# An antibody Fv against a Kribbella pyridoxamine 5'-phosphate oxidase family protein

The target was a pyridoxamine 5'-phosphate oxidase family protein from Kribbella qitaiheensis, possibly a single domain of it. All structures and binding effects described here were computed, not measured.

Target sequence: MRPRSPEVRKQDVLKRLDEDVDAWVSTSSADGTPYLMPLSFLWDGETLLFSTAASNPTSLNLQSNGLAHVALDHTRDVVIFSATAETLHVDDLPPGAADTFALKTGFDPRRATALYLYFRLTPTTLQSWQEANELPGRTLMKNNTWLV

Starting design: VH: QVQLQQSDAELVKPGASVKISCKASGYISTFRSIHWAKQKPEQGLEWIGYIDPRYDYTKYNEKFKGKATLTADKSSSTAYMQLNSLTSEDSAVYFCKRQNYDHWGQGTTLTVSS VL: DIQMTQSPASLSVSVGETVTITCRASENIDNLLAWYQQKQGKSPQLLVYAASRLYDGVPSRFSGSGSGTQYSLKINSLQSEDFGSYYCQHDYSSVRTFGGGTRLEIK

Computed backbone of the complex, before any changes:
């Protein structure tokens, strides 16, 4: 079978960002210690909004350096990307964003007993492929710009 | 490395307006929320407000509402602060800072003199 | 708005001494507090975030502590390069007020 065109791959990625509820989020401490956690997210067409407790390692790592690598599910239908993160308090969000997050993810961080922060992740380099015949051309985004 | 480059020092007359710029550049050029602070000579820091350039969403310290107006140009990764109806009390160094902890501009000195 | 009361306003100390600067918030800020150092004529530099986390590259003689409304910055064995001004700032809500500052002078 022929590999999917870059345009089809981009549309498949955007569909998954709209529909998937969870993604794997990799972060690191200042000394380089990696940490991996599944988190729920909201895609807004350009960024992903995540939330976790302010004291959790993901939060502390993102507060320190704002760097993440994200993987969607399915290691045979790969979507992975690097991202930069902005740490936000709930009242930094525009009106309605916290409600939309809660509706999409099924979890409302505002109701948690511990303080939760929000993290707005902006993809910088994104890759997508299914089989080895899609390894050429797998980079769909570079420097926060779609190549398609 | 992310850098925030502010516009040059300004010398202006009372009653005028000034617009100070803050341009983000570097390896990761994703434009984030930009905060502004004021520091009068030999005095402490005062937080003015921030702008979230994705939504053109602003929050202000109440003391600066009507004095400062924050805007941003996402395409050039530049935030702006306009200060209106200038008086000698507005003479200060103004800093921009990217959201979160680690990136400050170099400061812009504003001198308001008759 | 959350008010940040920082003390002392100034200190005159000798190299080698231990210094503690305090910051009191008018309400709980859930450890969302940063400490900055500012040298004469320079921009502030981050020392501590999240109340107790040392920013990368900051010497271990600096430490932050506290919770709720009460926070401290400690400098062990003060060095000559540590003089300058110190500020706390909360990051708990959108209006992110600073403490009044502490000027640290070498005696």
């Amino acid at each position: 079978m022929r590999p999917r065109s870059p345009e089809v791959r981009k549309q498949d990625v955007l569909k998954r960002l709209d529909e998937d509820v969870d993604a794997w989020v990799s972060t690191s401490s200042a000394d380089g210690t990696p940490y991996l956690m599944p988190l729920s997210f909201l895609w807004d067409g350009e960024t992903l909004l995540f939330s976790t407790a302010a004291s959790n390692p993901t939060s502390l790592n993102l507060q320190s350096n704002g760097l993440a690598h994200v993987a969607l599910d399915h290691t045979r239908d790969v979507v992975i990307f690097s991202a930069t993160a902005e740490t936000l308090h709930v009242d930094d969000l525009p009106p309605g964003a916290a409600d939309t997050f809660a509706l999409k993810t099924g979890f409302d961080p505002r109701r948690a007993t511990a303080l939760y922060l929000y993290f707005r992740l902006t993809p910088t380099t994104l890759q997508s492929w299914q089989e080895a015949n899609e390894l050429p051309g797998r980079t769909l985004m570079k420097n926060n710009t779609w190549l398609v | 490395q992310v850098q925030l480059q502010q516009s040059d020092a300004e010398l202006v007359k009372p009653g005028a307006s000034v617009k100070i710029s803050c341009k983000a550049s570097g390896y990761i050029s994703t434009f984030r929320s930009i905060h502004w602070a004021k520091q009068k000579p030999e005095q402490g820091l005062e937080w003015i407000g921030y702008i979230d350039p994705r939504y053109d969403y602003t929050k202000y310290n109440e003391k600066f509402k009507g004095k400062a107006t924050l805007t941003a140009d996402k395409s050039s990764s530049t935030a702006y602060m306009q200060l209106n109806s200038l008086t000698s009390e507005d003479s200060a160094v103004y800093f921009c800072k990217r959201q979160n902890y680690d990136h400050w501009g170099q400061g812009t000195t504003l001198t308001v003199s008759s | 708005d959350i008010q940040m009361t920082q003390s002392p306003a100034s200190l005159s100390v000798s190299v080698g001494e231990t210094v503690t600067i305090t910051c009191r918030a008018s309400e709980n800020i859930d450890n969302l507090l940063a400490w900055y150092q500012q040298k004469q004529g320079k921009s502030p530099q981050l020392l501590v975030y999240a109340a107790s986390r040392l920013y990368d590259g900051v010497p271990s003689r600096f430490s932050g502590s506290g919770s709720g409304t009460q926070y401290s910055l400690k400098i062990n064995s003060l060095q000559s390069e540590d003089f300058g001004s110190y500020y706390c700032q909360h990051d708990y809500s959108s209006v992110r007020t600073f403490g009044g500052g502490t000027r640290l002078e070498i005696k």

Numbering runs sequentially along each chain. Binder residues are marked heavy or light; the rest belong to the target.

The starting design straddled the target strand carrying Glu86 and Thr87. Heavy Tyr50, heavy Gln99 and light Arg96 converged on Asp92 in a nearby helix. Heavy CDR-H2 formed salt bridges with Asp44, Glu46 and Arg120, while the light chain rested against Leu115, Leu117 and the helix bearing Leu60, Gln63 and Ser64.

## The light-chain contacts

The first step was light p.Tyr92Asp/p.Ser94Leu/p.Arg96Leu. Light Tyr92 had packed against Leu115 and hydrogen-bonded to His89 through its backbone, light Ser94 had bonded to Asp91 and Asp92, and light Arg96 had paired with Asp92. The combination was predicted to impair binding severely, and no reliable pose emerged. Removing polar partners while adding negative charge probably suited this acidic patch poorly.

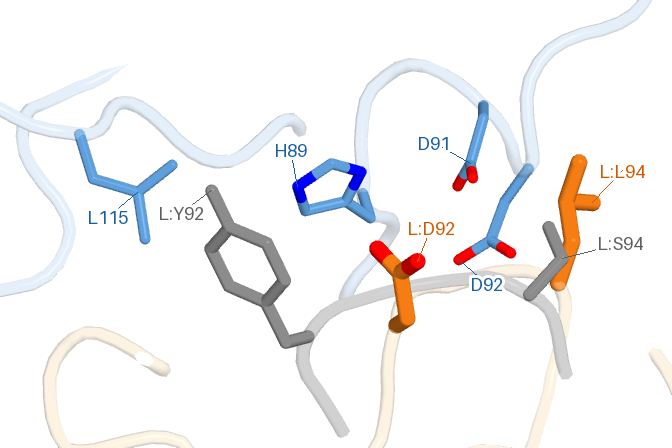
Light p.Tyr92Asp/p.Ser94Leu laid onto the earlier pose near His89, Asp91, Asp92 and Leu115, with old side chains gray, new ones orange and target residues blue. Here and below, any dashes link polar atoms that lie close in one sampled model; only those that persist from model to model count as bonds in the text.

Next came heavy p.Phe31His with light p.Asp30Asn/p.Tyr92Asn. Heavy Phe31 had no stable contact, and both light residues touched Leu115. This set was predicted to improve binding and became the working design. Heavy His31 hydrogen-bonded to Glu46 and, through its backbone, to Arg120. Light Asn30 still touched Leu115, whereas light Asn92 kept only the backbone bond to His89. Heavy Tyr57 and Tyr101 gained packing, and light Ser94 lost some hydrogen bonds. The histidine's polar ring may have helped, but no mutation was tested separately.

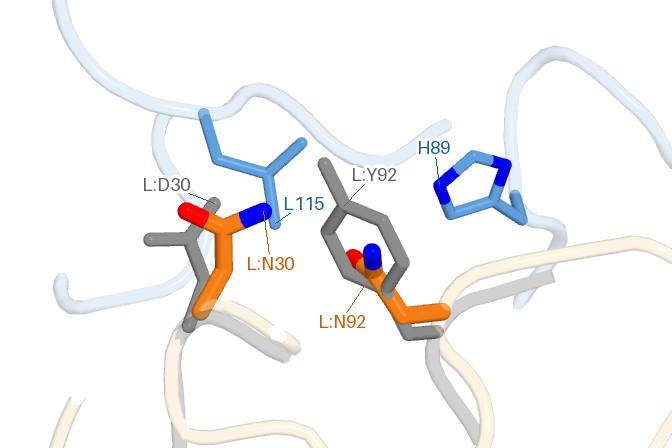
Light p.Asp30Asn/p.Tyr92Asn beside His89 and Leu115.

Light p.Tyr49Gln replaced a framework ring lying against Gln63 and Ser64. It was predicted to impair binding greatly. The glutamine bonded to the Gln63 backbone, but heavy Tyr101 lost contact with Gly66, and light Asp56 with Ala30. A broad ring apparently supported this side of the interface better than a flexible amide.

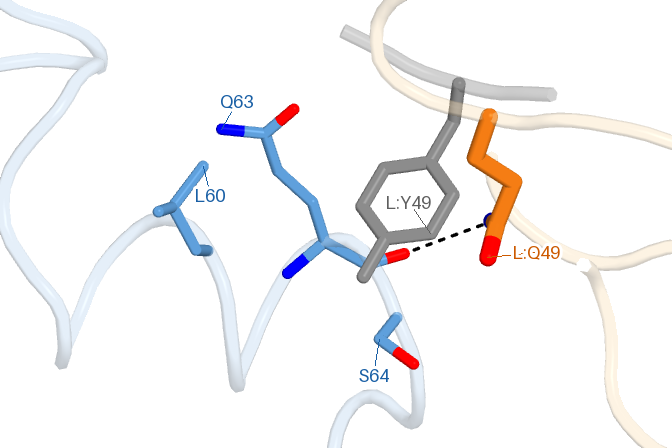
Light p.Tyr49Gln near Leu60, Gln63 and Ser64.

Light p.Asn30Ile changed a residue touching Leu115. Binding was predicted to be badly impaired, with no dependable pose. The contacts did not explain this, though isoleucine's branching might have strained a loop that accepted aspartate and asparagine.

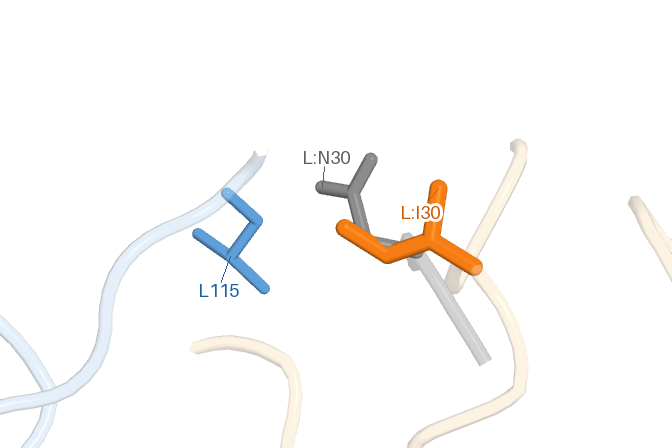
Light p.Asn30Ile next to Leu115.

## The central strand and its flanks

Heavy p.Ser33Asp/p.Tyr57Asp was combined with light p.Tyr49Ser. Heavy Ser33 had hydrogen-bonded to Glu86, heavy Tyr57 had covered Leu93, Pro94 and Pro95, and light Tyr49 had met Gln63 and Ser64. A large impairment of binding was predicted, and the pose was uncertain. Repulsion from Glu86 and the loss of both rings were plausible causes.

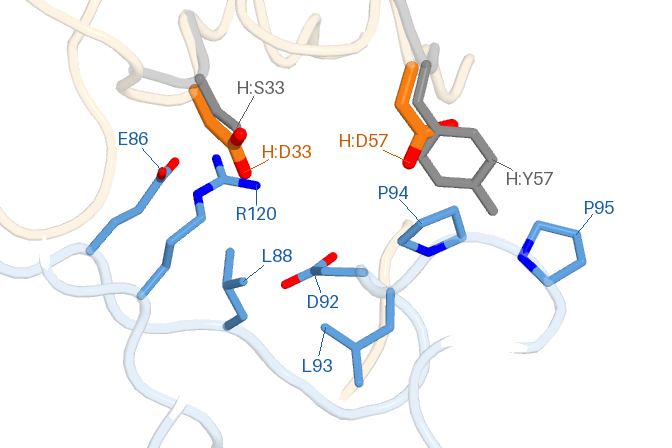
Heavy p.Ser33Asp/p.Tyr57Asp laid onto the earlier pose, with Glu86, Asp92, Leu93, Pro94 and Pro95 among the target residues.

Heavy p.Ser33Val/p.Lys59Arg altered the same Glu86 partner and a lysine that only grazed Asp91. The pair was predicted to improve binding and was carried forward. Heavy Val33 retained the backbone bond to Glu86, and heavy Arg59 reached the Asp91 backbone, although heavy Gln99 stopped packing against Glu86. The serine hydroxyl was evidently dispensable; either mutation could have supplied the gain.

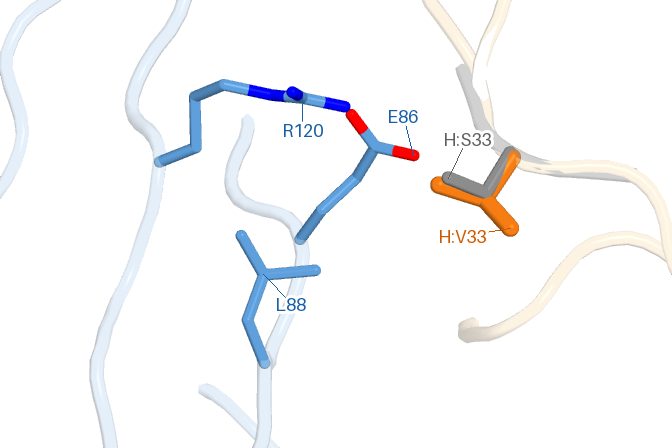
Heavy p.Ser33Val near Glu86, Leu88 and Arg120.

The following step joined heavy p.Arg32Asn/p.Asn100His to light p.Ser93Pro. Heavy Arg32 had bonded to Thr84 and touched Glu86, heavy Asn100 had packed against Glu86 and Thr87 while bonding to the Thr87 backbone, and light Ser93 had skimmed His89 and Asp91. Together they were predicted to impair binding sharply, leaving no convincing pose. Histidine may have fitted the strand poorly, or proline may have distorted light CDR-L3.

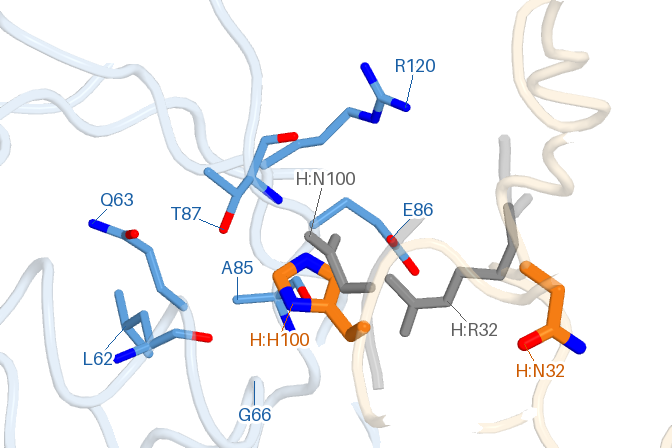
Heavy p.Arg32Asn/p.Asn100His with Ala85, Glu86, Thr87 and neighboring target residues.

## Heavy CDR-H2 and the target loops

Heavy p.Tyr50Glu/p.Tyr57Ser exchanged one tyrosine that bonded to and packed against Asp92, and another lying on Pro94 and Pro95. Predicted binding was strongly impaired, and the complex could not be placed reliably. Glutamate probably repelled Asp92, while serine offered the prolines little surface.

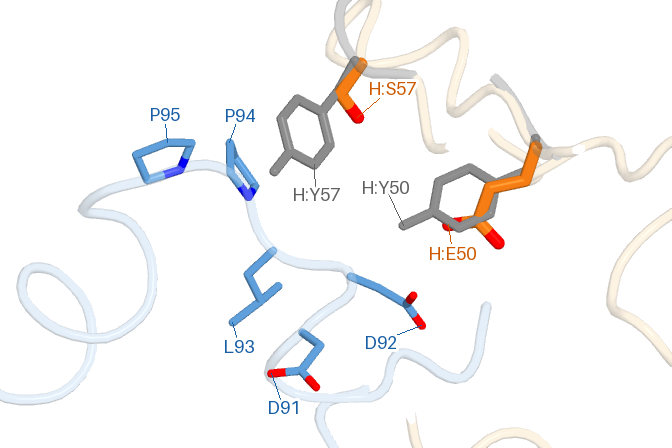
Heavy p.Tyr50Glu/p.Tyr57Ser laid onto the earlier pose beside Asp91, Asp92, Leu93, Pro94 and Pro95.

Heavy p.Tyr55Val came with light p.Ser93Gly. The tyrosine had spanned Pro94 and Arg120, and the serine had lain at the edge of His89 and Asp91. This step was predicted to impair binding considerably. Heavy Val55 touched only Pro94, and light Gly93 remained marginal. Heavy Arg54 lost its Asp44 backbone bond and sat near the like-charged Arg120, while light Leu32 left Leu117. Lost aromatic cover or a looser light CDR-L3 could have been responsible.

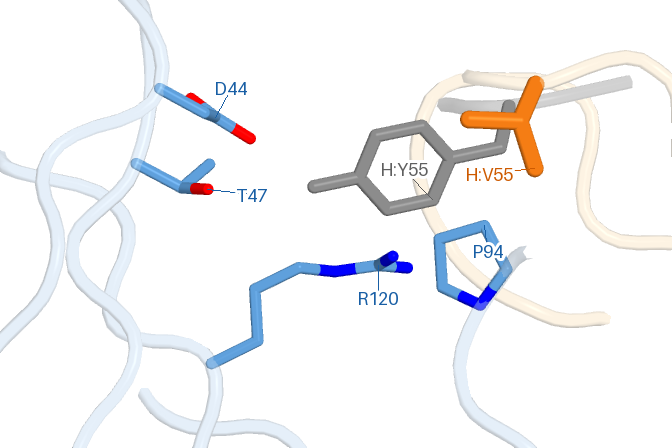
Heavy p.Tyr55Val near Asp44, Thr47, Pro94 and Arg120.

Heavy p.Tyr57Ile acted alone on the ring over Pro94 and Pro95. It was predicted to leave binding about the same and was not adopted. Isoleucine still packed against Pro94, suggesting that nonpolar bulk sufficed here.

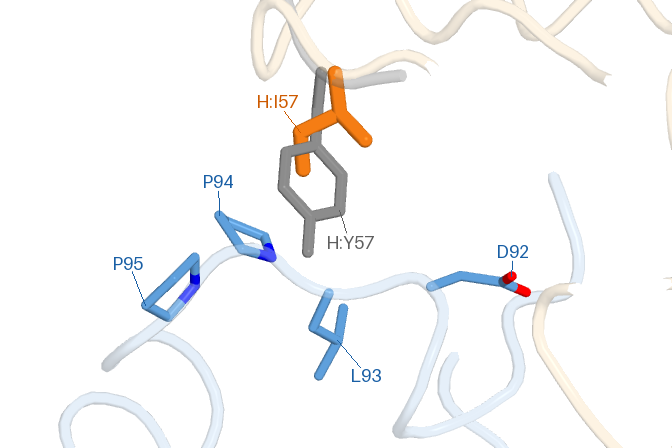
Heavy p.Tyr57Ile against Asp92, Leu93, Pro94 and Pro95.

Heavy p.Arg54Leu removed an arginine that formed salt bridges with Asp44 and Glu46 and also lay against Arg120. Little change in binding was predicted, so the arginine stayed. Leucine packed against Thr47 and Arg120, and heavy Ile28 gained contact with Thr124 and Asn144. The new packing may have offset the lost salt bridges.

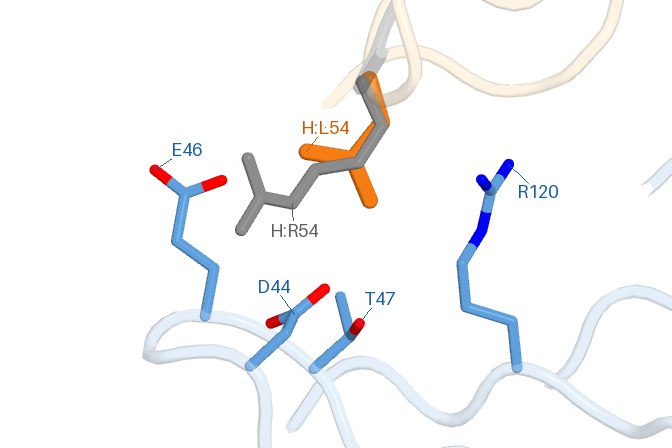
Heavy p.Arg54Leu among Asp44, Glu46, Thr47 and Arg120.

## Around Glu86 and the Leu60 helix

Heavy p.Asn100Asp changed the amide that lay against Glu86 and bonded to the Thr87 backbone. It was predicted to impair binding drastically and yielded no trustworthy pose. Aspartate has nearly the same shape, so the likely causes were its negative charge beside Glu86 and its inability to donate a side-chain hydrogen bond.

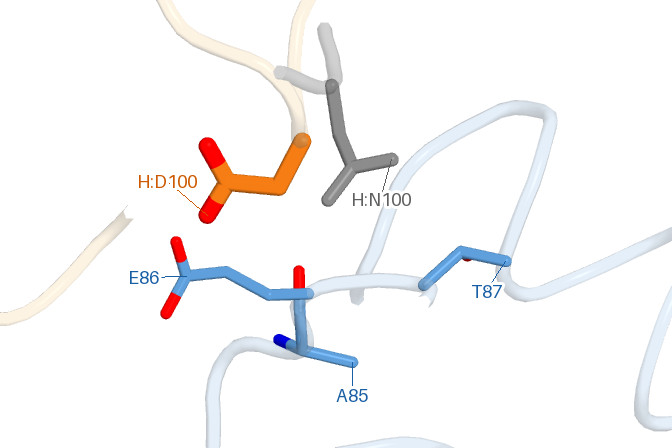
Heavy p.Asn100Asp laid onto the earlier pose by Ala85, Glu86 and Thr87.

In heavy p.Val33Ile/p.Tyr101Ser, the valine had held Glu86 through its backbone, while the tyrosine had packed against Asn65 and Gly66 and bonded to the Gly66 and Ala85 backbones. Predicted binding hardly moved, and the working design stood. Heavy Ile33 kept the backbone bond, but heavy Ser101 made no lasting contact. Heavy Arg54 again lost its Asp44 backbone bond and approached Arg120, which heavy Tyr55 no longer touched. Either heavy Tyr101 contributed little or the isoleucine compensated.

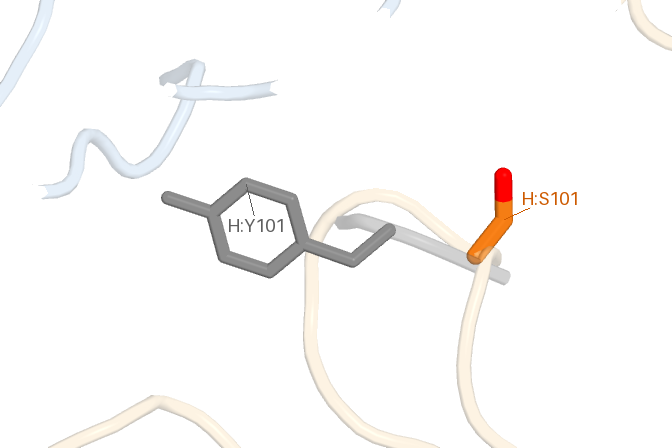
Heavy p.Tyr101Ser, with the old binder laid onto the new pose and no target residue near enough to draw.

Heavy p.Arg32Phe replaced the arginine contacting Thr84 and Glu86. The mutation was predicted to improve binding and entered the working design. Phenylalanine only brushed Glu86, but heavy Arg98 formed a salt bridge with it and heavy His31 gained packing against Thr122. Heavy Asn100 lost its Glu86 packing, and light Tyr49 a bond to the Leu60 backbone. The benefit seemed indirect: the ring may have settled heavy CDR-H1 and made way for heavy Arg98.

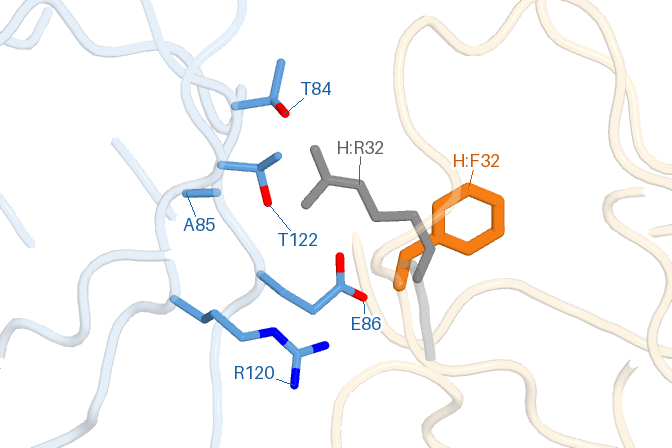
Heavy p.Arg32Phe near Thr84, Ala85, Glu86, Arg120 and Thr122.

Light p.Ala50His enlarged a residue that scarcely reached Gln63. Binding was predicted to remain essentially unchanged, and the mutation was not kept. Histidine packed against Ala54 and Leu60, so there appeared to be room here but little to gain from this ring.

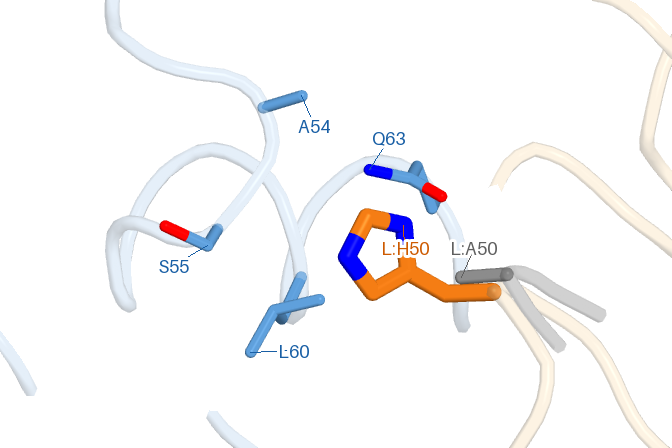
Light p.Ala50His near Ala54, Ser55, Leu60 and Gln63.

## The interface as a whole

The best design carried heavy p.Phe31His/p.Arg32Phe/p.Ser33Val/p.Lys59Arg and light p.Asp30Asn/p.Tyr92Asn. These were predicted to improve binding greatly over the start, with a confidently modelled interface, although heavy Arg59 and light Asn92 no longer showed steady contacts.

Final design: VH: QVQLQQSDAELVKPGASVKISCKASGYISTHFVIHWAKQKPEQGLEWIGYIDPRYDYTRYNEKFKGKATLTADKSSSTAYMQLNSLTSEDSAVYFCKRQNYDHWGQGTTLTVSS VL: DIQMTQSPASLSVSVGETVTITCRASENINNLLAWYQQKQGKSPQLLVYAASRLYDGVPSRFSGSGSGTQYSLKINSLQSEDFGSYYCQHDNSSVRTFGGGTRLEIK

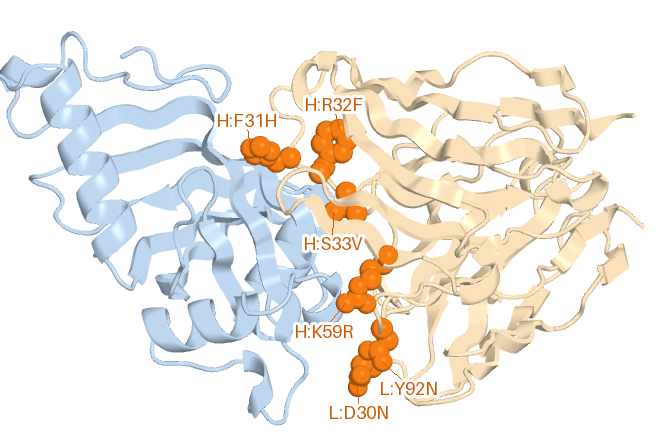
The whole final complex, with the target pale blue, the binder pale orange and side chains differing from the start as orange spheres.

The predictions favored hydrogen-bond donors and positive charge facing the target's acidic center: heavy Arg98 at Glu86, heavy Asn100 along Thr87, and heavy Tyr50, heavy Gln99 and light Arg96 around Asp92. In heavy CDR-H1, they favored phenylalanine at 32 and, as parts of combined steps, histidine at 31 and a small uncharged residue at 33.

On the flanks, they supported tyrosine at light 49, a small polar residue at light 30, nonpolar bulk at heavy 57 and, less certainly, tyrosine at heavy 55. Heavy 54, light 50 and possibly heavy 101 were more forgiving. The clearest things to avoid were aspartate at heavy 100, glutamine at light 49 and isoleucine at light 30. New acidic residues near Glu86, Asp91 or Asp92 were consistently disfavored, though most were tested only in combination.